# Fitting a nanobody to a helix and strand of 1-pyrroline-5-carboxylate dehydrogenase

This site on 1-pyrroline-5-carboxylate dehydrogenase from Gammaproteobacteria poses a problem of mixed chemistry. A helix and a neighbouring strand present nonpolar side chains among asparagine, lysine and acidic residues. A binder has to cover the greasy surfaces while leaving the polar groups with partners or with access to water.

The target sequence, which may be one domain of the enzyme, is: MIKQIFSVDLYIRIYANKYIIRDITNPAAPEQTFESPDAFTTERLLVGRFSVGESVLKNAIKVFCSKKWLTPSPRVLIQPMDMTEGGLSEVEDRLFRELALGAGARKVVIWVGKELSVIEAQEKLDTKG

The starting design, a nanobody of 117 residues, is: EVQLVESGGGLVQPGGSLRLSCAASGGDLSTFDVGWFRQAPGKEREFVAAIFRDPNTRAYADSVKGRFTISADNSKNTAYLQMNSLKPEDTAVYYCAKIEDYKLTDWGQGTLVTVSS

In silico complex, binder last:
Amino acid sequence: MIKQIFSVDLYIRIYANKYIIRDITNPAAPEQTFESPDAFTTERLLVGRFSVGESVLKNAIKVFCSKKWLTPSPRVLIQPMDMTEGGLSEVEDRLFRELALGAGARKVVIWVGKELSVIEAQEKLDTKG
Amino acid sequence: EVQLVESGGGLVQPGGSLRLSCAASGGDLSTFDVGWFRQAPGKEREFVAAIFRDPNTRAYADSVKGRFTISADNSKNTAYLQMNSLKPEDTAVYYCAKIEDYKLTDWGQGTLVTVSS
């Protein structure tokens, strides 16, 4: 199988008002933290101000995709790190998917649980759904 | 067409400081996203710091956070990278570049920073 031609895979952990992103296509690369200048987290939703969260995430993704001469949009694994008690509601799941797609992703996988290793994150992105 | 020229690199001992400059010409620095990237021998280029314009914010690689500061002086059409508490692992060629969508443009020749005892 001819694989991912020049793909970028990102593991994105969402905290209150910031993203921590690791390029899992290049596991030796350090993770990067992107803090939002305006709050996107609200009292009930981790990304309650969608446009703010989307703009910050879009800028953050540019940093990782900027070197490709022919860049397909990245695949991303989204892991909300707060406000997940009882699991994600359908609205929240939809919100995170739309957030990632709007920020430039071509495939989105949502994970709730413990922080993943690079290998575990790669496995999640390779599964269907 | 914007052109970016890096300067200010050199040899410095661990714990020292350097200030890199990224002078823009042919365009207004305040109108685009700009970043510093570095490449050590045998390694891929890595992100160091950026100024984004929408929203207006600054970002740093975690490895340099608290030690490096990116800034800009619009009157001089120049961005700066103040590098403090330098470590041997900061040794690299440092590049300034315009950040567009999913690619960097307008790479310069870079400026070499060597941190060595």

Residues are numbered sequentially along each chain, without an antibody numbering scheme, and every change is made in the binder. All structures and effects here come from comparing computer predictions of the interface, and none is measured.

At the start, the binder's CDR2 loop lies against the target helix and nearby target residues F34 and P37. Its CDR3 loop reaches target K62 and S66, and its framework makes further contacts, including hydrogen bonds from binder D62 to target Q32 and T33.

## CDR2 and CDR3 along the target helix

What does F52L do in CDR2?

Result: The mutant is predicted to bind far more weakly than the starting design, which stays in place. Binder F52 rests against N59 and V63 of the target helix, and with leucine there the model finds no reliable way to dock the binder. Leucine is still hydrophobic, but it is smaller and branched, which suggests that this position needs the broad face of a ring.

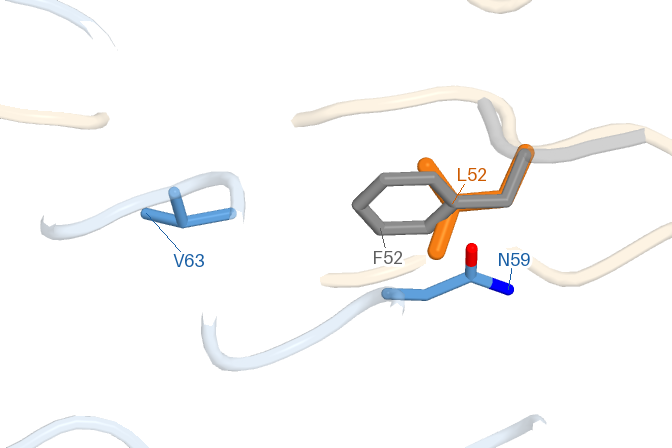
F52L is laid onto the earlier design's pose beside target N59 and V63, with the old side chain gray, the new one orange and target residues blue. The close-ups each come from a single predicted structure, whose polar contacts are dashed; some don't hold up in repeat predictions, and the text doesn't count them.

How does K103G, in CDR3, affect the interface?

Result: The modelled interface improves, and this mutant becomes the best design so far. The binder's lysine only grazes target K68, while the glycine lies loosely along target C65, S66, K67 and K68. Binder L104 loses its contact with target S66. No firm new contact accounts for the gain, but removing a positive charge near two target lysines may ease repulsion, and glycine may let the loop settle more comfortably.

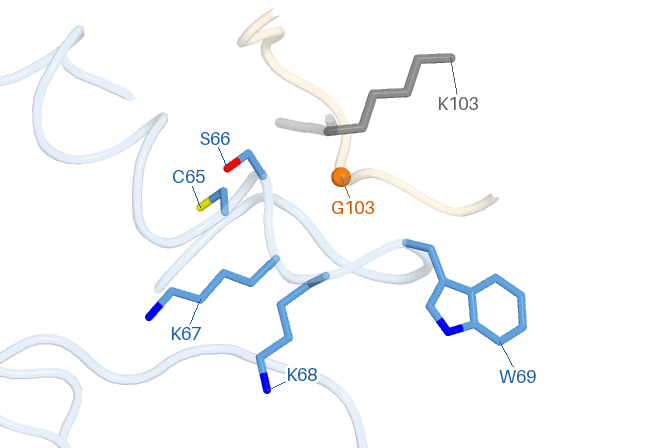
K103G is shown with target C65, S66, K67, K68 and W69.

What happens with F52S?

Result: Predicted binding is much weaker, and the change is dropped. The phenylalanine's contacts with target N59 and V63 give way to a complex that cannot be placed with confidence. Serine is small and polar, so it probably leaves bare the patch of helix that the ring covers.

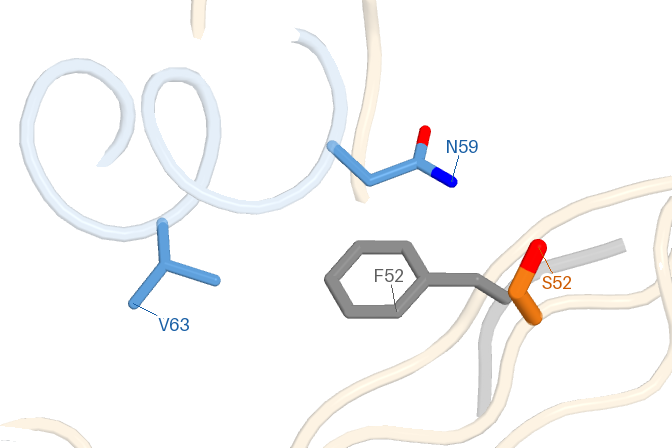
F52S is overlaid on the earlier design's pose, with target N59 and V63.

What comes of A59W, further along CDR2?

Result: This mutant is predicted to bind more tightly, so the best design so far now carries A59W and K103G. The binder's alanine contacts only target F34. Tryptophan keeps that contact, reaches V56, N59 and A60 on the target helix, and forms a hydrogen bond to the backbone of target E35. Elsewhere, binder F52 gains a contact with target K62, and binder W107 with target K67.

The indole ring appears well suited to the space between strand and helix. Its large surface can cover nonpolar groups on both sides, while its NH offers a partner to a backbone carbonyl.

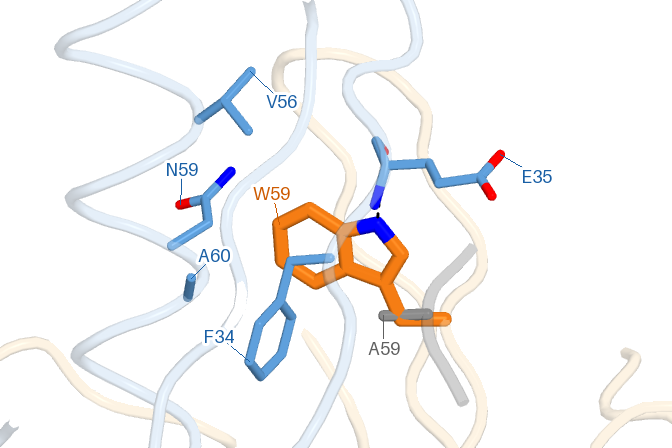
A59W is shown among target F34, E35, V56, N59 and A60.

How does F52Y compare?

Result: The modelled interface is about as good as before, and F52 is retained. Phenylalanine at this stage touches target N59, K62 and V63. Tyrosine keeps only N59, but adds a hydrogen bond to its backbone.

Other contacts are traded too. Binder F37 moves from target K67 to V63, and binder L104 forms backbone hydrogen bonds with target C65 and K67. Binder T105 loses its hydrogen bond to the backbone of target S66, and binder W107 leaves target K67. These gains and losses seem to cancel, and the outcome supports the idea that an aromatic ring is what matters at position 52.

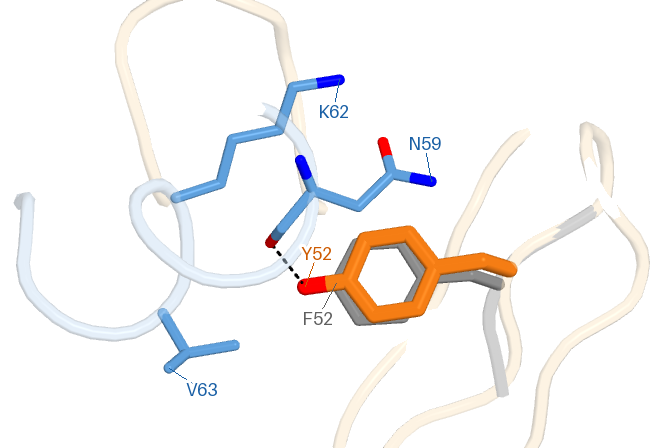
F52Y is shown beside target N59, K62 and V63.

## Around target K62 and F34

What is the effect of E100D in CDR3?

Result: Tighter binding is predicted, and E100D joins the two earlier changes in the best design so far. The binder's glutamate only brushes target K62 and S66, and the aspartate only brushes K62. The whole pose shifts, however. Binder L104 now sits against target V63 and makes a backbone hydrogen bond with target C65. Three contacts disappear: binder F37 with target K67, binder F52 with target K62, and the hydrogen bond from binder E44 to target N26.

Aspartate keeps the negative charge on a side chain one carbon shorter. Because it hardly meets the target, the benefit is probably indirect, perhaps through the shape of CDR3.

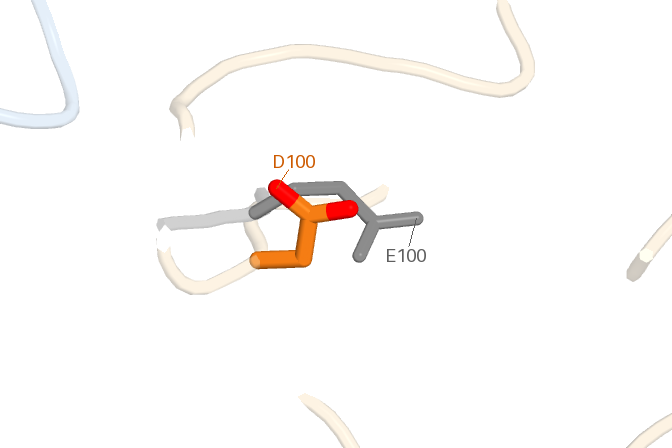
E100D is shown with no target residue close enough to be drawn.

And D100I, at the same position?

Result: The modelled interface deteriorates, so the aspartate stays. Isoleucine makes the same glancing contact with target K62. Binder L104 loses both its contact with target V63 and its backbone bond to C65, and binder F47 leaves target Q32, although the bond from binder E44 to target N26 returns. A hydrophobic side chain finds little to bury here, and it may disturb the loop conformation that positions L104.

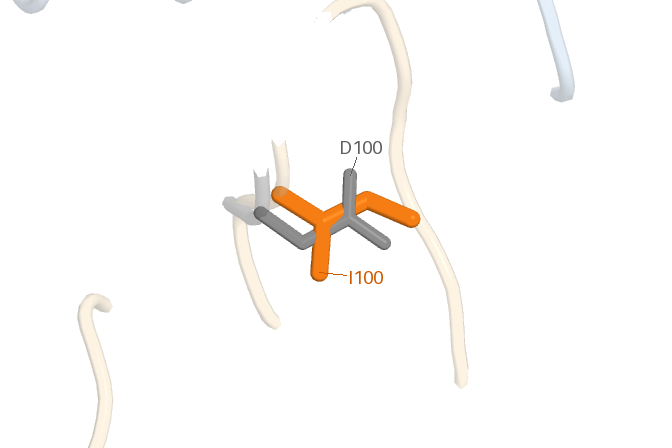
D100I appears in close-up, with no target residue near enough to include.

What does W59A do to the present design?

Result: The mutant is predicted to bind more weakly, and the tryptophan is kept. Alanine is barely within reach of target F34. The contacts with target V56, N59 and A60 are gone, as is the hydrogen bond to the E35 backbone. Binder F47 picks up target F34, evidently without making up the loss. This reversal shows that W59 still contributes in the model after the shift in pose.

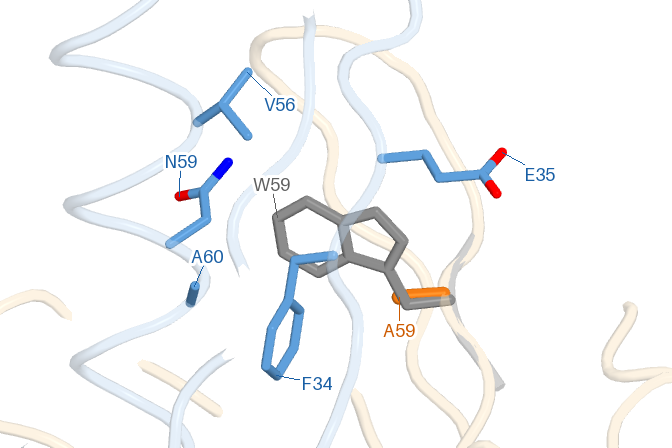
W59A is shown with target F34, E35, V56, N59 and A60.

How does the design respond to F52T?

Result: The modelled interface deteriorates sharply, and the change is discarded. Where phenylalanine lies on target N59 and V63, threonine yields no trustworthy binding arrangement. Its methyl and hydroxyl groups apparently cannot stand in for a ring. Tyrosine's tolerated hydroxyl suggests that size and shape matter more here than the presence of a polar group.

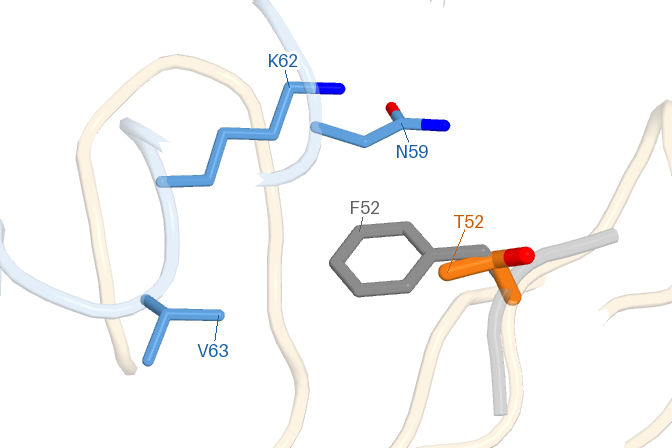
F52T is placed on the earlier design's pose, near target N59, K62 and V63.

What follows from I99V in CDR3?

Result: Predicted binding is weaker, so I99 remains. Both side chains lie against target K62, whose long hydrocarbon stem can serve as a nonpolar surface. With valine, binder L104 gives up target V63 and its backbone bond to C65, and touches target L70 instead. New contacts from binder F52 to target K62 and from binder W107 to target K67 do not compensate. The extra carbon of isoleucine may help hold CDR3 in position against the helix.

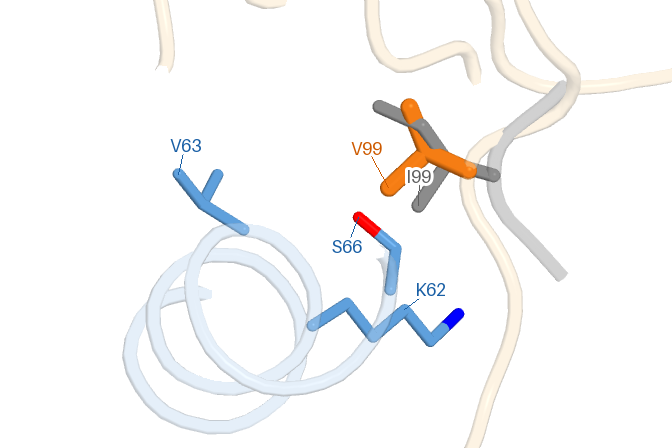
I99V is shown with target K62, V63 and S66.

## The CDR2 turn and neighbouring positions

What does reversing a charge with D54R do?

Result: Predicted binding is essentially unchanged, and the design keeps D54. Aspartate and arginine both form a hydrogen bond to target N59 through the binder's backbone. Since that bond does not use the side chain, it makes sense that it survives a large difference in length and charge.

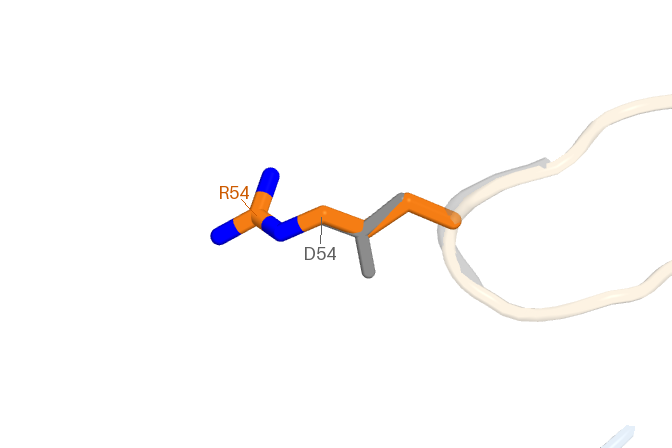
D54R is shown without target residues, as none is close enough.

What about N56T, in the same turn?

Result: The modelled interface neither improves nor deteriorates appreciably, and the change is not carried forward. The binder's asparagine only skims target P37, and threonine does the same. This position seems to lie at the rim, where one small polar side chain serves as well as another.

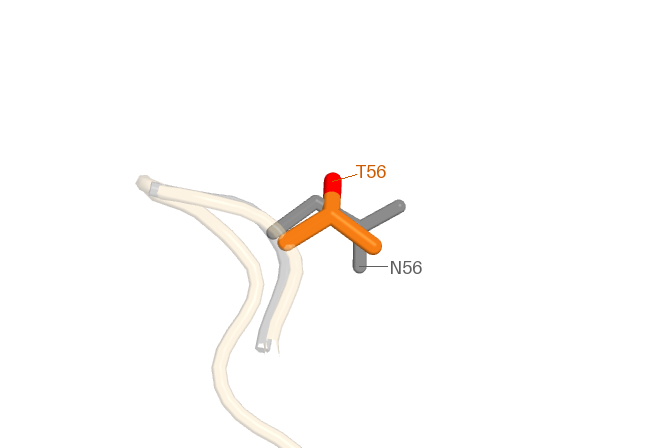
N56T is shown with no target residue within drawing range.

How does Y102N fare in CDR3?

Result: This mutant is predicted to bind about as tightly as the best design so far, which keeps Y102. Tyrosine makes only a marginal contact with target C65, whereas asparagine rests against target K67. The ring appears to bury little at the interface, so giving it up costs little, and the new contact brings no clear benefit.

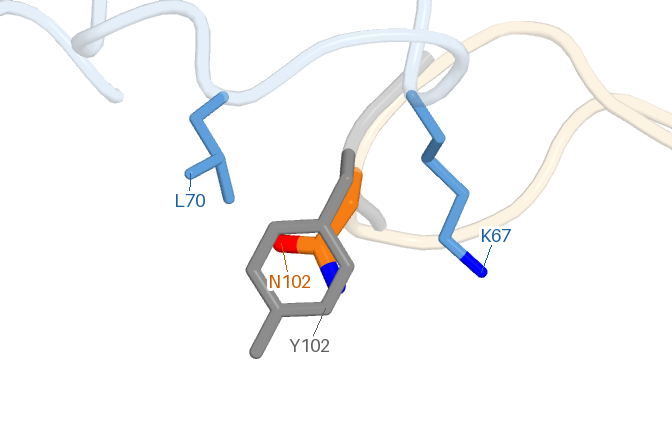
Y102N is shown beside target K67 and L70.

What happens with W59R in CDR2?

Result: Far weaker binding is predicted, and W59 stays. Tryptophan spans target F34, V56, N59 and A60 and bonds to the E35 backbone, but with arginine no dependable complex emerges. Arginine is also large and can donate hydrogen bonds, yet it would bring a positive charge into a mostly nonpolar groove. That may be why it does more harm than alanine, which simply leaves the space unfilled.

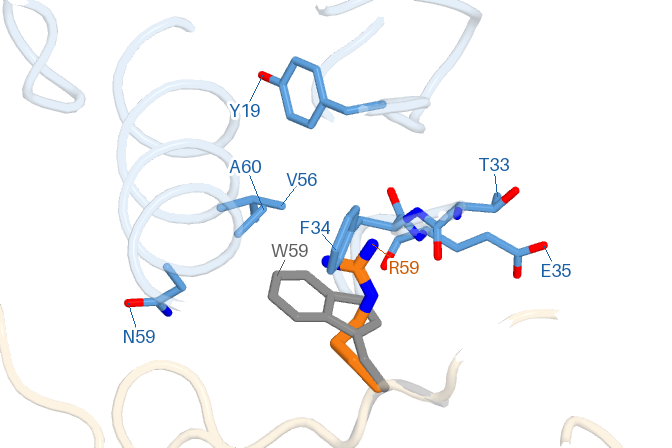
W59R is superimposed on the earlier design's pose, among target residues including F34, E35, V56, N59 and A60.

What is the effect of P55T in the CDR2 turn?

Result: The modelled interface deteriorates, and the proline is retained. Binder P55 sits against target P37, while threonine only grazes target P37 and N59. The neighbouring backbone hydrogen bond from binder D54 to target N59 is also lost. Proline restricts the backbone, so it probably holds the turn in shape as well as supplying a nonpolar contact.

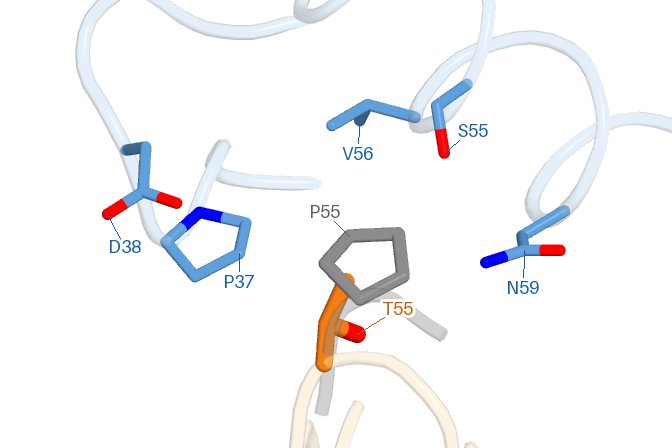
P55T is shown with target P37, D38, S55, V56 and N59.

How does N56M compare?

Result: There is no clear difference in predicted binding, so the binder keeps N56. Methionine is longer and more hydrophobic than asparagine, but it too has only a faint contact with target P37. As with threonine, the side chain appears to have little target surface to work with.

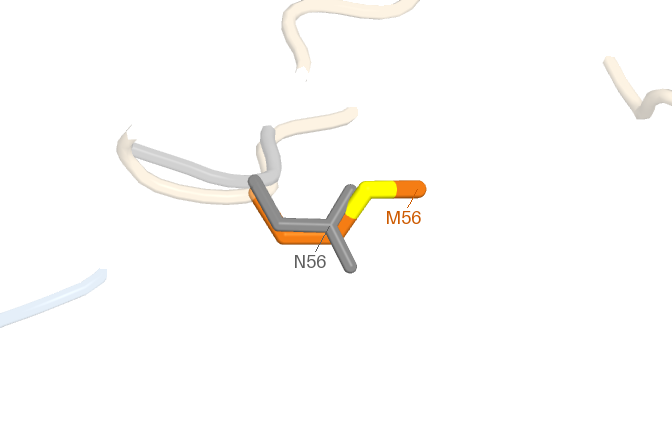
N56M appears in close-up, with no target residue close enough to show.

What does I99Y do in CDR3?

Result: The mutant is predicted to bind more weakly and is set aside. Tyrosine contacts target K62 just as isoleucine does, but the salt bridge from binder D101 to that lysine breaks. Binder L104 also leaves target V63, and binder F47 leaves target Q32, while binder P55 gains target S55 and V56. The ring may crowd its neighbours. Since valine also falls short, position 99 seems to need a close fit in size.

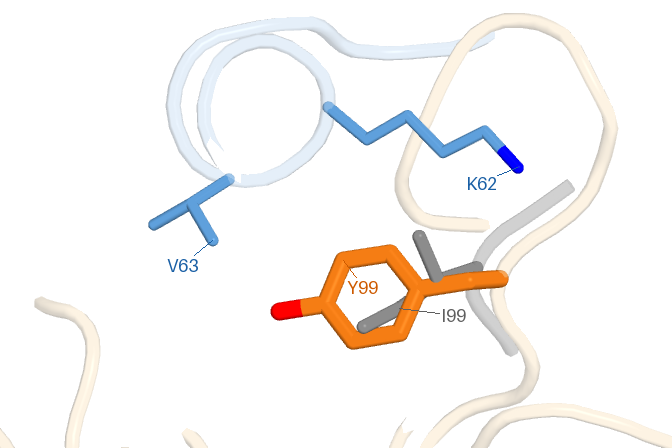
I99Y is shown beside target K62 and V63.

## The interface as a whole

The best design overall carries A59W, E100D and K103G. It is predicted to bind far more tightly than the starting design, and its interface is modelled with confidence.

Its sequence is: EVQLVESGGGLVQPGGSLRLSCAASGGDLSTFDVGWFRQAPGKEREFVAAIFRDPNTRWYADSVKGRFTISADNSKNTAYLQMNSLKPEDTAVYYCAKIDDYGLTDWGQGTLVTVSS

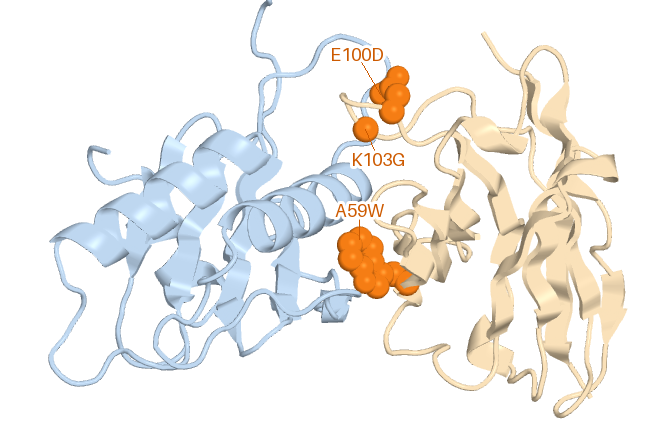
The final complex shows the target in pale blue and the binder in pale orange, with side chains that differ from the start as orange spheres.

The predictions favor a binder with two aromatic anchors. Tryptophan at binder position 59 fills the groove between target F34 and the helix and bonds to the backbone of target E35. Phenylalanine at position 52 covers target N59 and V63, and tyrosine does about as well. Binder P55 adds a contact with target P37 and likely steadies the CDR2 turn. Framework residues F37, F47 and D62 of the binder complete the interface, though no mutant tests them.

In CDR3, the predictions favor isoleucine at 99, aspartate at 100 and glycine at 103. With these in place, binder D101 pairs with target K62, and binder L104 meets target V63 and the C65 backbone. Binder positions 54, 56 and 102 tolerate the substitutions tried without gaining from them. The predictions argue most strongly against a non-aromatic residue at 52 or arginine at 59, and also against alanine at 59, threonine at 55, isoleucine at 100, and a smaller or bulkier side chain at 99.